Client: How does a nanobody grip a patch of strands and loops where greasy side chains, which favor burial, sit among charged ones, which favor water? My target is a TonB-dependent receptor plug domain-containing protein from Prolixibacteraceae.

Target sequence: MAANKESKPENTSTNTTAPTQLSGEVIDKNTNETLVGVKVTIDGTDKVAYTDFDGKYRFDNLKPGKYKLTASYISYENSTVENILLTPKANEVDFSLKNSN

Starting nanobody: QVQLVESGGGLVQAGGSLRLSCAASGFTFSLRTMAWFRRAPGKEREFVAAIKLSNGAAFYTDSVKGRFTISRDHAKNTVSLQMNSLRPEDTAVYYCAASDLGYLTEDAEAYDYWGQGTRVTVSA

Predicted complex (target, then binder):
Amino acid sequence: MAANKESKPENTSTNTTAPTQLSGEVIDKNTNETLVGVKVTIDGTDKVAYTDFDGKYRFDNLKPGKYKLTASYISYENSTVENILLTPKANEVDFSLKNSN
Amino acid sequence: QVQLVESGGGLVQAGGSLRLSCAASGFTFSLRTMAWFRRAPGKEREFVAAIKLSNGAAFYTDSVKGRFTISRDHAKNTVSLQMNSLRPEDTAVYYCAASDLGYLTEDAEAYDYWGQGTRVTVSA
């Protein structure tokens, strides 16, 4: 039984779901190492995901449309990607974070 | 580096069609997204369409949906914009743009490489 660690908000669309996925990887910009536990948020929503042991995050059950995401991590500069256009096909957004130090 | 060269612009009557092409050369293996933007005289550059090179997923601005089709040719590193049912308000310089981003965006600042543009004039 897979433990479902998705930070799924309740899906309130009962008539139509246009489910698409948004996933990606977060790395250190300088070393290219994957970063575990990075918080990724969708602006204007309560949706949050965290990168796993492979540095990957995922959101399920999104509607196609325009999105803004922010990745934040301790000791790193926040990185925001705006105007992301999600299609019904699977979507990928990767982050390269710059260390604040 | 990547170089982008647009072609196919010209003068066309309203209701007519044109096909624009954008050829990419140089270090093109890193490119993942290509797009068309346009700039009408006295206006800001606006997004037209974008395509993900890996799978052909495409997004269009509302004013061109159903009339324009963006497509790719992997073998030639070329992206095309088929423009049908042209209107005078489609008159602009059309720019090809490219990026190594893994997603589609209308944000011009997200694109690293730009062509010089090809002029399209649609007469009434």
């Amino acid at each position: 039984m897979a433990a479902n660690k998705e930070s799924k908000p309740e899906n309130t669309s009962t008539n139509t779901t246009a489910p698409t996925q948004l996933s990606g990887e977060v790395i250190d910009k300088n070393t290219n190492e994957t970063l575990v536990g990075v918080k990724v948020t969708i602006d204007g929503t309560d949706k949050v995901a965290y990168t796993d042991f492979d540095g990957k995050y995922r959101f399920d059950n999104l509607k196609p449309g325009k999105y803004k995401l922010t990745a934040s991590y301790i000791s790193y500069e926040n990185s925001t990607v705006e105007n992301i256009l999600l299609t019904p096909k699977a979507n990928e957004v990767d982050f390269s974070l710059k260390n604040s130090n | 580096q990547v170089q982008l060269v647009e072609s196919g612009g010209g003068l066309v009557q309203a209701g007519g069609s044109l096909r624009l092409s954008c050829a990419a050369s140089g270090f093109t293996f890193s490119l993942r997204t290509m797009a068309w933007f346009r700039r009408a005289p006295g206006k800001e550059r606006e997004f037209v369409a974008a395509i993900k090179l890996s799978n052909g997923a495409a997004f269009y601005t509302d004013s061109v949906k159903g009339r324009f089709t963006i497509s790719r040719d992997h073998a030639k590193n070329t992206v095309s914009l088929q423009m049908n049912s042209l209107r005078p308000e489609d008159t602009a310089v059309y720019y090809c743009a490219a990026s190594d981003l893994g997603y589609l965006t209308e944000d011009a600042e997200a694109y690293d490489y730009w062509g010089q543009g090809t002029r399209v004039t649609v007469s009434a």

Consultant: It has to repay the cost of displacing that water with well-matched contacts. All structures and outcomes here are computed predictions, untested by experiment. Numbering is sequential along each chain, not by an antibody scheme. Each variant is made from, and compared with, the best design so far, called the reference.

Client: The start has no reliable pose, so the partners of its Phe59, in CDR2, are unknown. Does F59L weaken or strengthen the association?

Consultant: It weakens the predicted association, and the pose stays uncertain. Leucine keeps the hydrophobic character but gives up the flat ring, which may matter here.

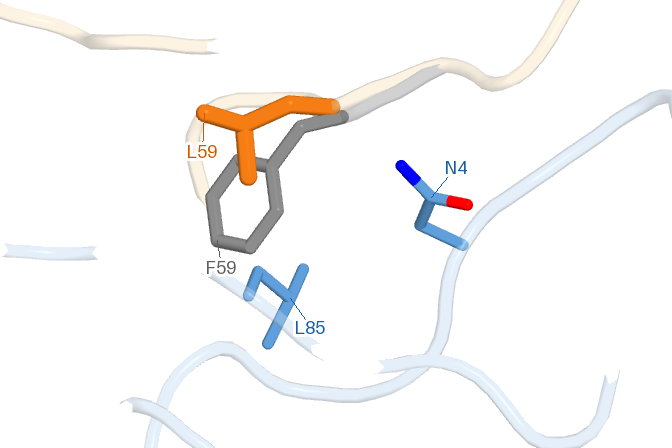
F59L near target Asn4 and Leu85, with the old binder laid onto the new pose, the old side chain gray, the new one orange and target residues blue. Only one of the repeated predictions is pictured each time, with dashes for its possible hydrogen bonds; the text follows the consensus of the predictions, so the two can differ.

Client: I'm tempted to drop L104F, in CDR3, where the leucine's partners are also unknown. Would I miss a better binder?

Consultant: No, drop it; predicted binding declines. Phenylalanine is bulkier and more rigid, but without a credible pose I can't point to a clash.

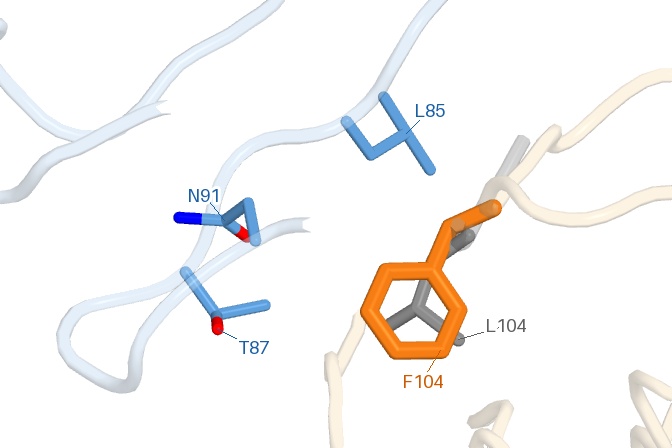
L104F with target Leu85, Thr87 and Asn91.

Client: Back at the binder's Phe59, could you tell me whether F59K improves affinity?

Consultant: No, modelled affinity drops, with the placement still unresolved. Both a hydrophobic and a charged replacement fall short, suggesting that the ring itself is useful.

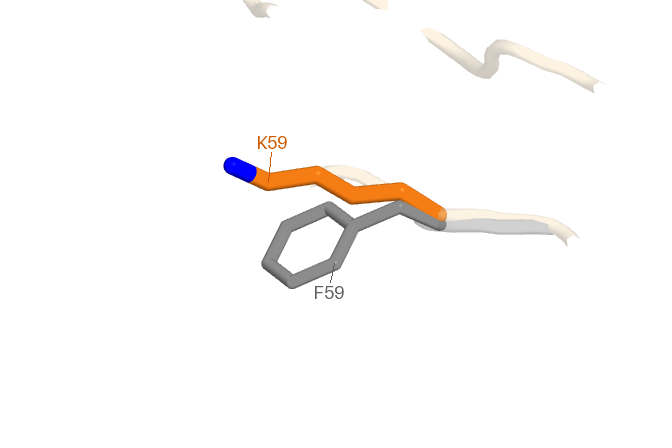
F59K, with the old binder laid onto the new pose.

Client: Does A57L, enlarging a CDR2 alanine with no established contacts, improve binding, or is it a liability?

Consultant: It's a predicted liability. Room may be limited there, though the geometry is too uncertain to show it.

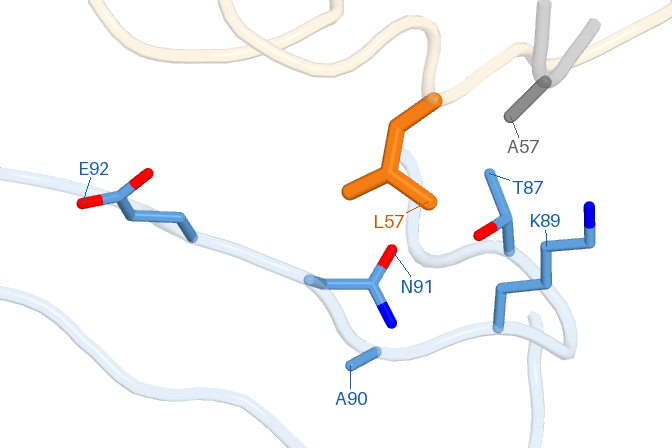
A57L with target Thr87, Lys89, Ala90, Asn91 and Glu92.

Client: Does Y103I, at a CDR3 tyrosine whose partners are equally unclear, weaken or strengthen the association?

Consultant: It weakens it in the predictions, and no dependable pose emerges. A short, branched side chain may be a poor substitute for a broad aromatic surface.

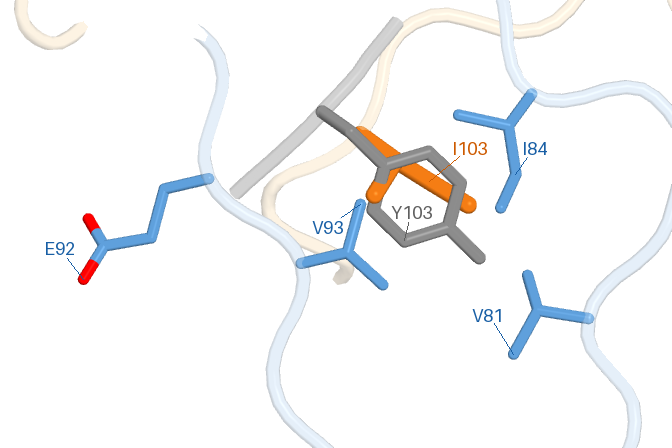
Y103I with target Val81, Ile84, Glu92 and Val93.

Client: L104Q makes the binder's still unplaced Leu104 polar. Would skipping it cost me a better binder?

Consultant: No, expected binding declines, and the docking remains unclear. With phenylalanine also worse, I infer that both leucine's shape and its greasiness count.

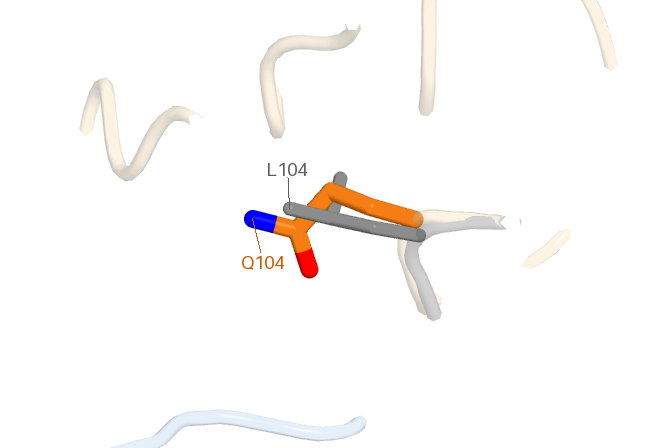
L104Q, with the old binder laid onto the new pose.

Client: E106D shortens a CDR3 glutamate that has no assignable contacts. Can you say whether affinity improves?

Consultant: Yes, predicted affinity improves greatly, and the pose is now well defined. Asp106 forms a salt bridge with target Lys66 and rests against target Leu85. The charge is unchanged, so removing one methylene probably places the carboxylate better, with less flexibility to lose. This becomes the reference.

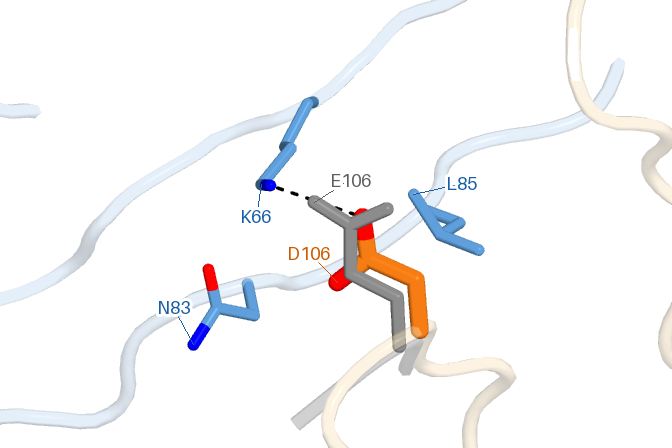
E106D with target Lys66, Asn83 and Leu85.

Client: Gly102 in CDR3 only grazes target Glu92. Is G102K an improvement or a liability?

Consultant: It improves computed binding by a wide margin and is carried forward. Lys102 lies against target Glu92 and forms salt bridges with both it and Asp94. A side chain probably helps by engaging an acidic patch that glycine leaves almost unused.

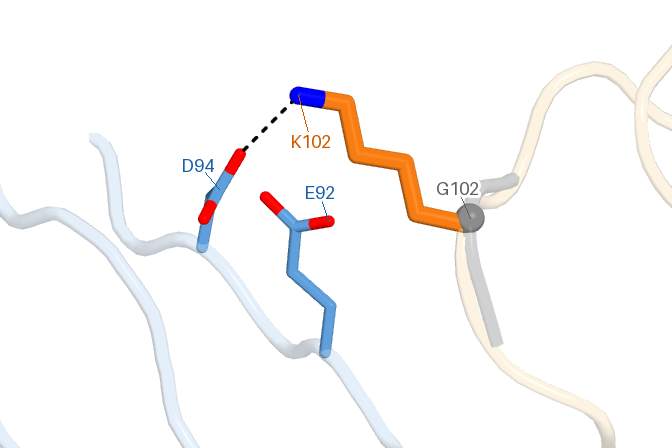
G102K with target Glu92 and Asp94.

Client: In CDR2, the backbone of Asn55 hydrogen-bonds to target Lys89, which Gly56 just brushes. Do N55W and G56Y together weaken or strengthen the association?

Consultant: They weaken the modelled association. Trp55 leans on target Ala90 and Tyr56 skims target Thr12, but the pose shifts, the hydrogen bond goes, and binder Ala57 loses its packing against Lys89. Two large rings may overfill this turn, though I can't divide the blame.

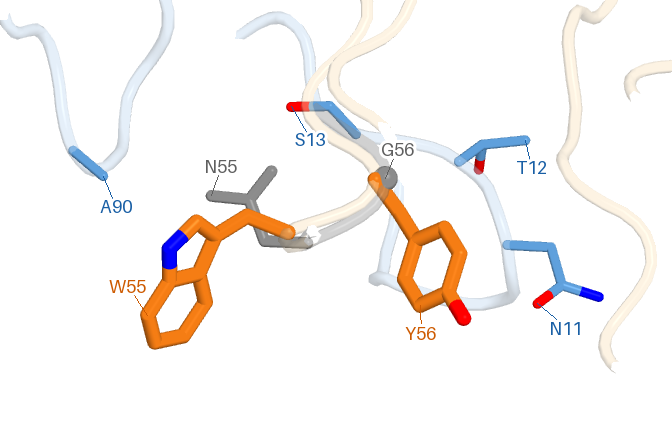
N55W and G56Y with target Asn11, Thr12, Ser13 and Ala90, the old binder laid onto the new pose.

Client: Thr105 in CDR3 hydrogen-bonds to the backbone of target Asn83. If I drop T105D, am I missing a better binder?

Consultant: No, predicted binding falls sharply. Asp105 still sits against Asn83, but the hydrogen bond is gone. Threonine's hydroxyl can donate to a backbone carbonyl and a carboxylate cannot, which may be the difference.

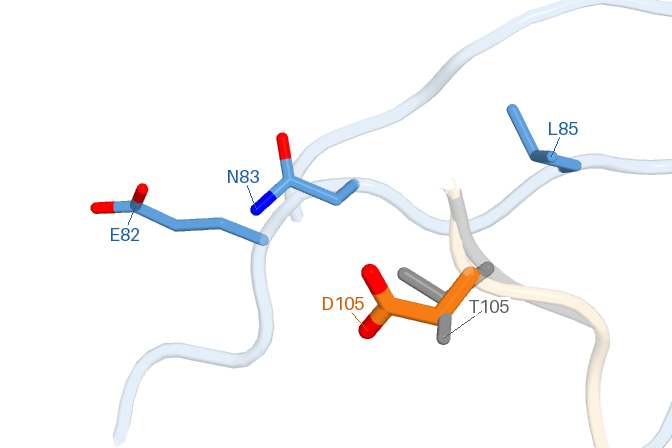
T105D with target Glu82, Asn83 and Leu85.

Client: And would T105V, replacing that same hydrogen-bonding threonine, improve affinity?

Consultant: No, computed affinity drops steeply. Val105 makes only glancing contact with target Glu82, Asn83 and Leu85. Valine has nearly threonine's shape, with a methyl for the hydroxyl, so both replacements point to the hydrogen bond as what matters.

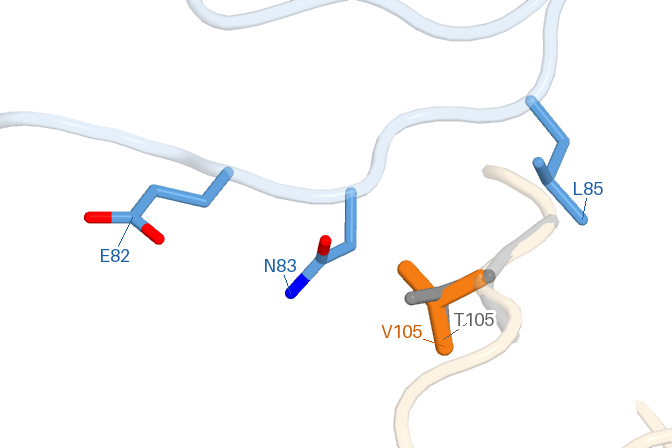
T105V with target Glu82, Asn83 and Leu85.

Client: In CDR2, Lys52 hardly reaches target Ala90, while Ala57 rests on target Thr87 and Lys89. Does K52I with A57G improve binding, or is the pair a liability?

Consultant: It improves predicted binding, and both changes enter the reference. Ile52 lightly touches target Thr87, Ala90 and Asn91, and Gly57 grazes Thr87 and Lys89. Binder Asn55 gains packing against Lys89 and a hydrogen bond to the backbone of Ala90, while binder Asp106 and Asp107 lose packing against target Lys66 and Asn83, respectively. CDR2 may be seating better, but neither change can be credited alone.

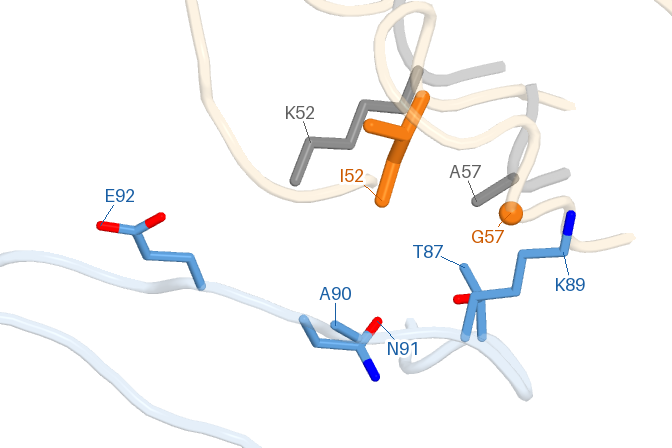
K52I and A57G with target Thr87, Lys89, Ala90, Asn91 and Glu92.

Client: Ala58 in CDR2 brushes target Thr87 and Pro88. Does A58T weaken or strengthen the association?

Consultant: It does neither appreciably, as modelled, so the reference stays. Thr58 makes the same faint contacts, and its extra atoms seem to find little to do.

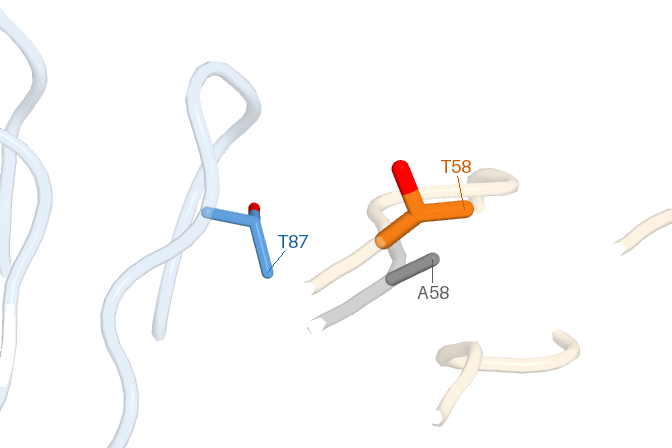
A58T with target Thr87.

Client: In CDR3, Leu104 shares a backbone-to-backbone hydrogen bond with target Leu85 and packs against Leu85 and Thr87, while Asp107 skims target Asn83. Would leaving out L104D with D107S mean missing a better binder?

Consultant: No, expected binding declines severely, and the pose is no longer reliable. Putting a charge against the target's hydrophobic Leu85 is a plausible cause, but D107S may contribute.

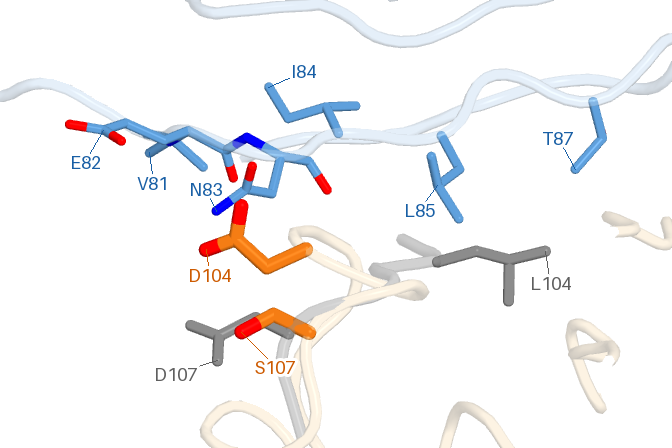
L104D and D107S, laid onto the earlier design's pose, with target Val81 through Leu85 and Thr87.

Client: A58L with L104K alters that same packed leucine and the alanine beside target Thr87 and Pro88. Could you tell me whether affinity improves?

Consultant: No, predicted affinity drops a long way, again without a trustworthy pose. Both variants with a charge at binder position 104 fare badly, which fits a need for nonpolar packing, although each carries a second change.

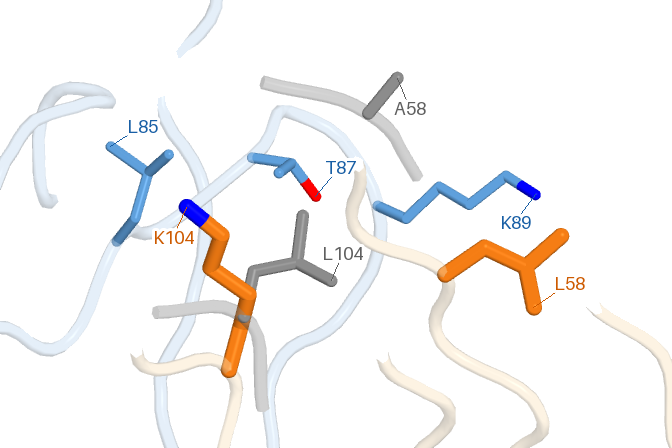
A58L and L104K with target Leu85, Thr87 and Lys89.

Client: On the present reference, with the binder's leucine lying against target Leu85 and Thr87, is L104F an improvement or a liability?

Consultant: It's a major liability in the predictions. Phe104 keeps the backbone bond and both packing partners, so its own contacts don't explain the loss. However, the pose shifts: framework Phe47 loses its packing on target Leu85, and binder Asn55 loses its packing and hydrogen bond with target Lys89. Binder Phe59 and Asp107 gain packing on target Thr87 and Asn83, respectively. The larger ring may lever the rest of the interface out of place.

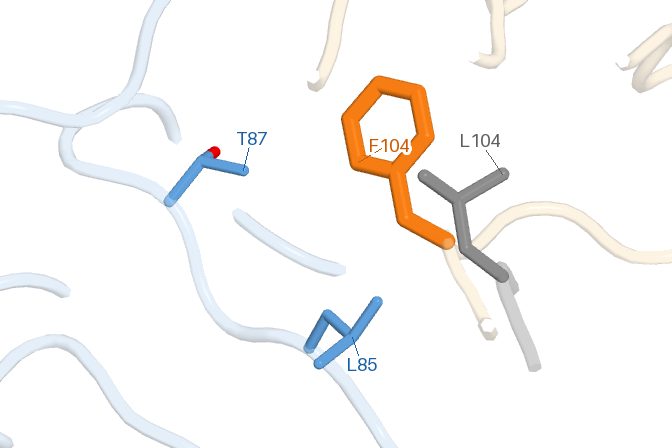
L104F with target Leu85 and Thr87.

Client: The binder's Lys102 pairs with target Glu92 and Asp94. Does K102S weaken or strengthen the association?

Consultant: Neither; computed binding is about the same, and the reference keeps lysine. Ser102 packs against Glu92 and hydrogen-bonds to its backbone, while binder Arg32 picks up a salt bridge to Glu92. These contacts probably compensate, so engaging Glu92 appears to matter more than having a positive charge at this exact position.

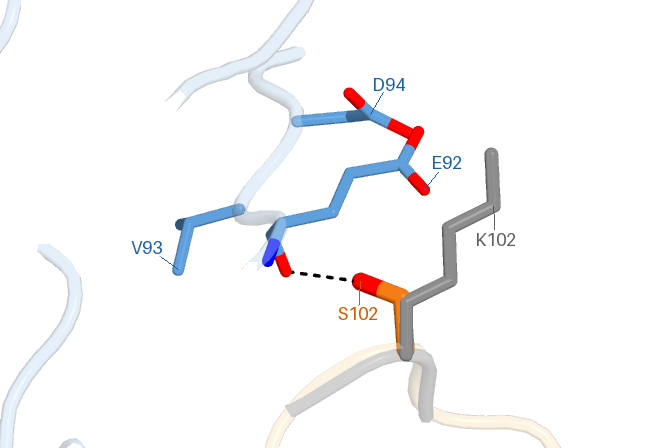
K102S with target Glu92, Val93 and Asp94.

Client: Binder Gly57 grazes target Thr87 and Lys89, and binder Leu104 rests on target Leu85 and Thr87. Would dropping G57D with L104I lose me a better binder?

Consultant: No, predicted binding declines. Asp57 packs against Thr87 and Lys89, hydrogen-bonding to the former and to the latter's backbone. Ile104 keeps its bond and packing with Leu85 but no longer packs against Thr87. The pose moves, costing binder Asn55 its packing on Lys89 and its bond to target Ala90, and binder Phe59 its packing on target Gly65. The new bonds apparently don't repay those losses, and either change could be responsible.

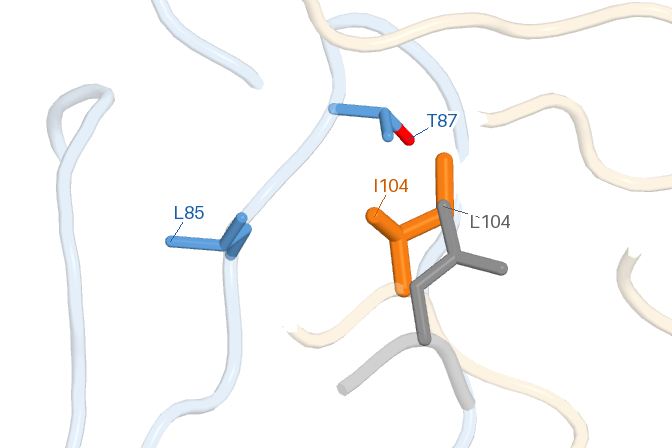
L104I with target Leu85 and Thr87.

Client: Which design ranks best overall?

Consultant: The one carrying K52I, A57G, G102K and E106D. It has a confidently modelled interface and is predicted to bind far better than the start.

Its sequence: QVQLVESGGGLVQAGGSLRLSCAASGFTFSLRTMAWFRRAPGKEREFVAAIILSNGGAFYTDSVKGRFTISRDHAKNTVSLQMNSLRPEDTAVYYCAASDLKYLTDDAEAYDYWGQGTRVTVSA

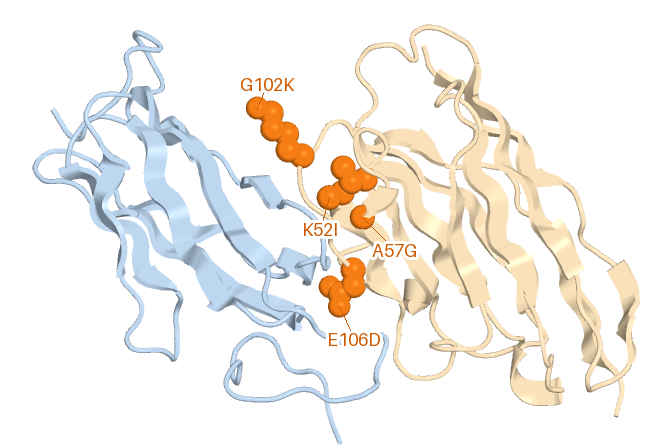
The whole final complex, with the target pale blue, the binder pale orange and the side chains that differ from the start as orange spheres.

Client: So what does this target want from a binder?

Consultant: The predictions favor a CDR3 with a hydrophobic middle and polar ends. In the middle, the binder's aromatic Tyr103 covers target Val81, Ile84 and Val93. Its Leu104 pairs backbones with target Leu85 while packing against Leu85 and Thr87, and its Thr105 offers a hydroxyl to the backbone of target Asn83. At one end, the short acid Asp106 meets target Lys66. At the other, position 102 needs a side chain that engages target Glu92, with lysine and serine serving about equally.

Around that core, binder Phe47 and Phe59 press on target Leu85, Phe59 also covers target Gly65, and binder Asn55 holds the target loop at Lys89 and Ala90, with Ile52 and Gly57 favored as a pair. The predictions argue against large rings at binder positions 55 and 56 together, leucine at 57, losing the aromatics at 59 or 103, a bulkier or polar residue at 104, and removing the hydroxyl at 105. They also favor judging each new contact by what it displaces elsewhere.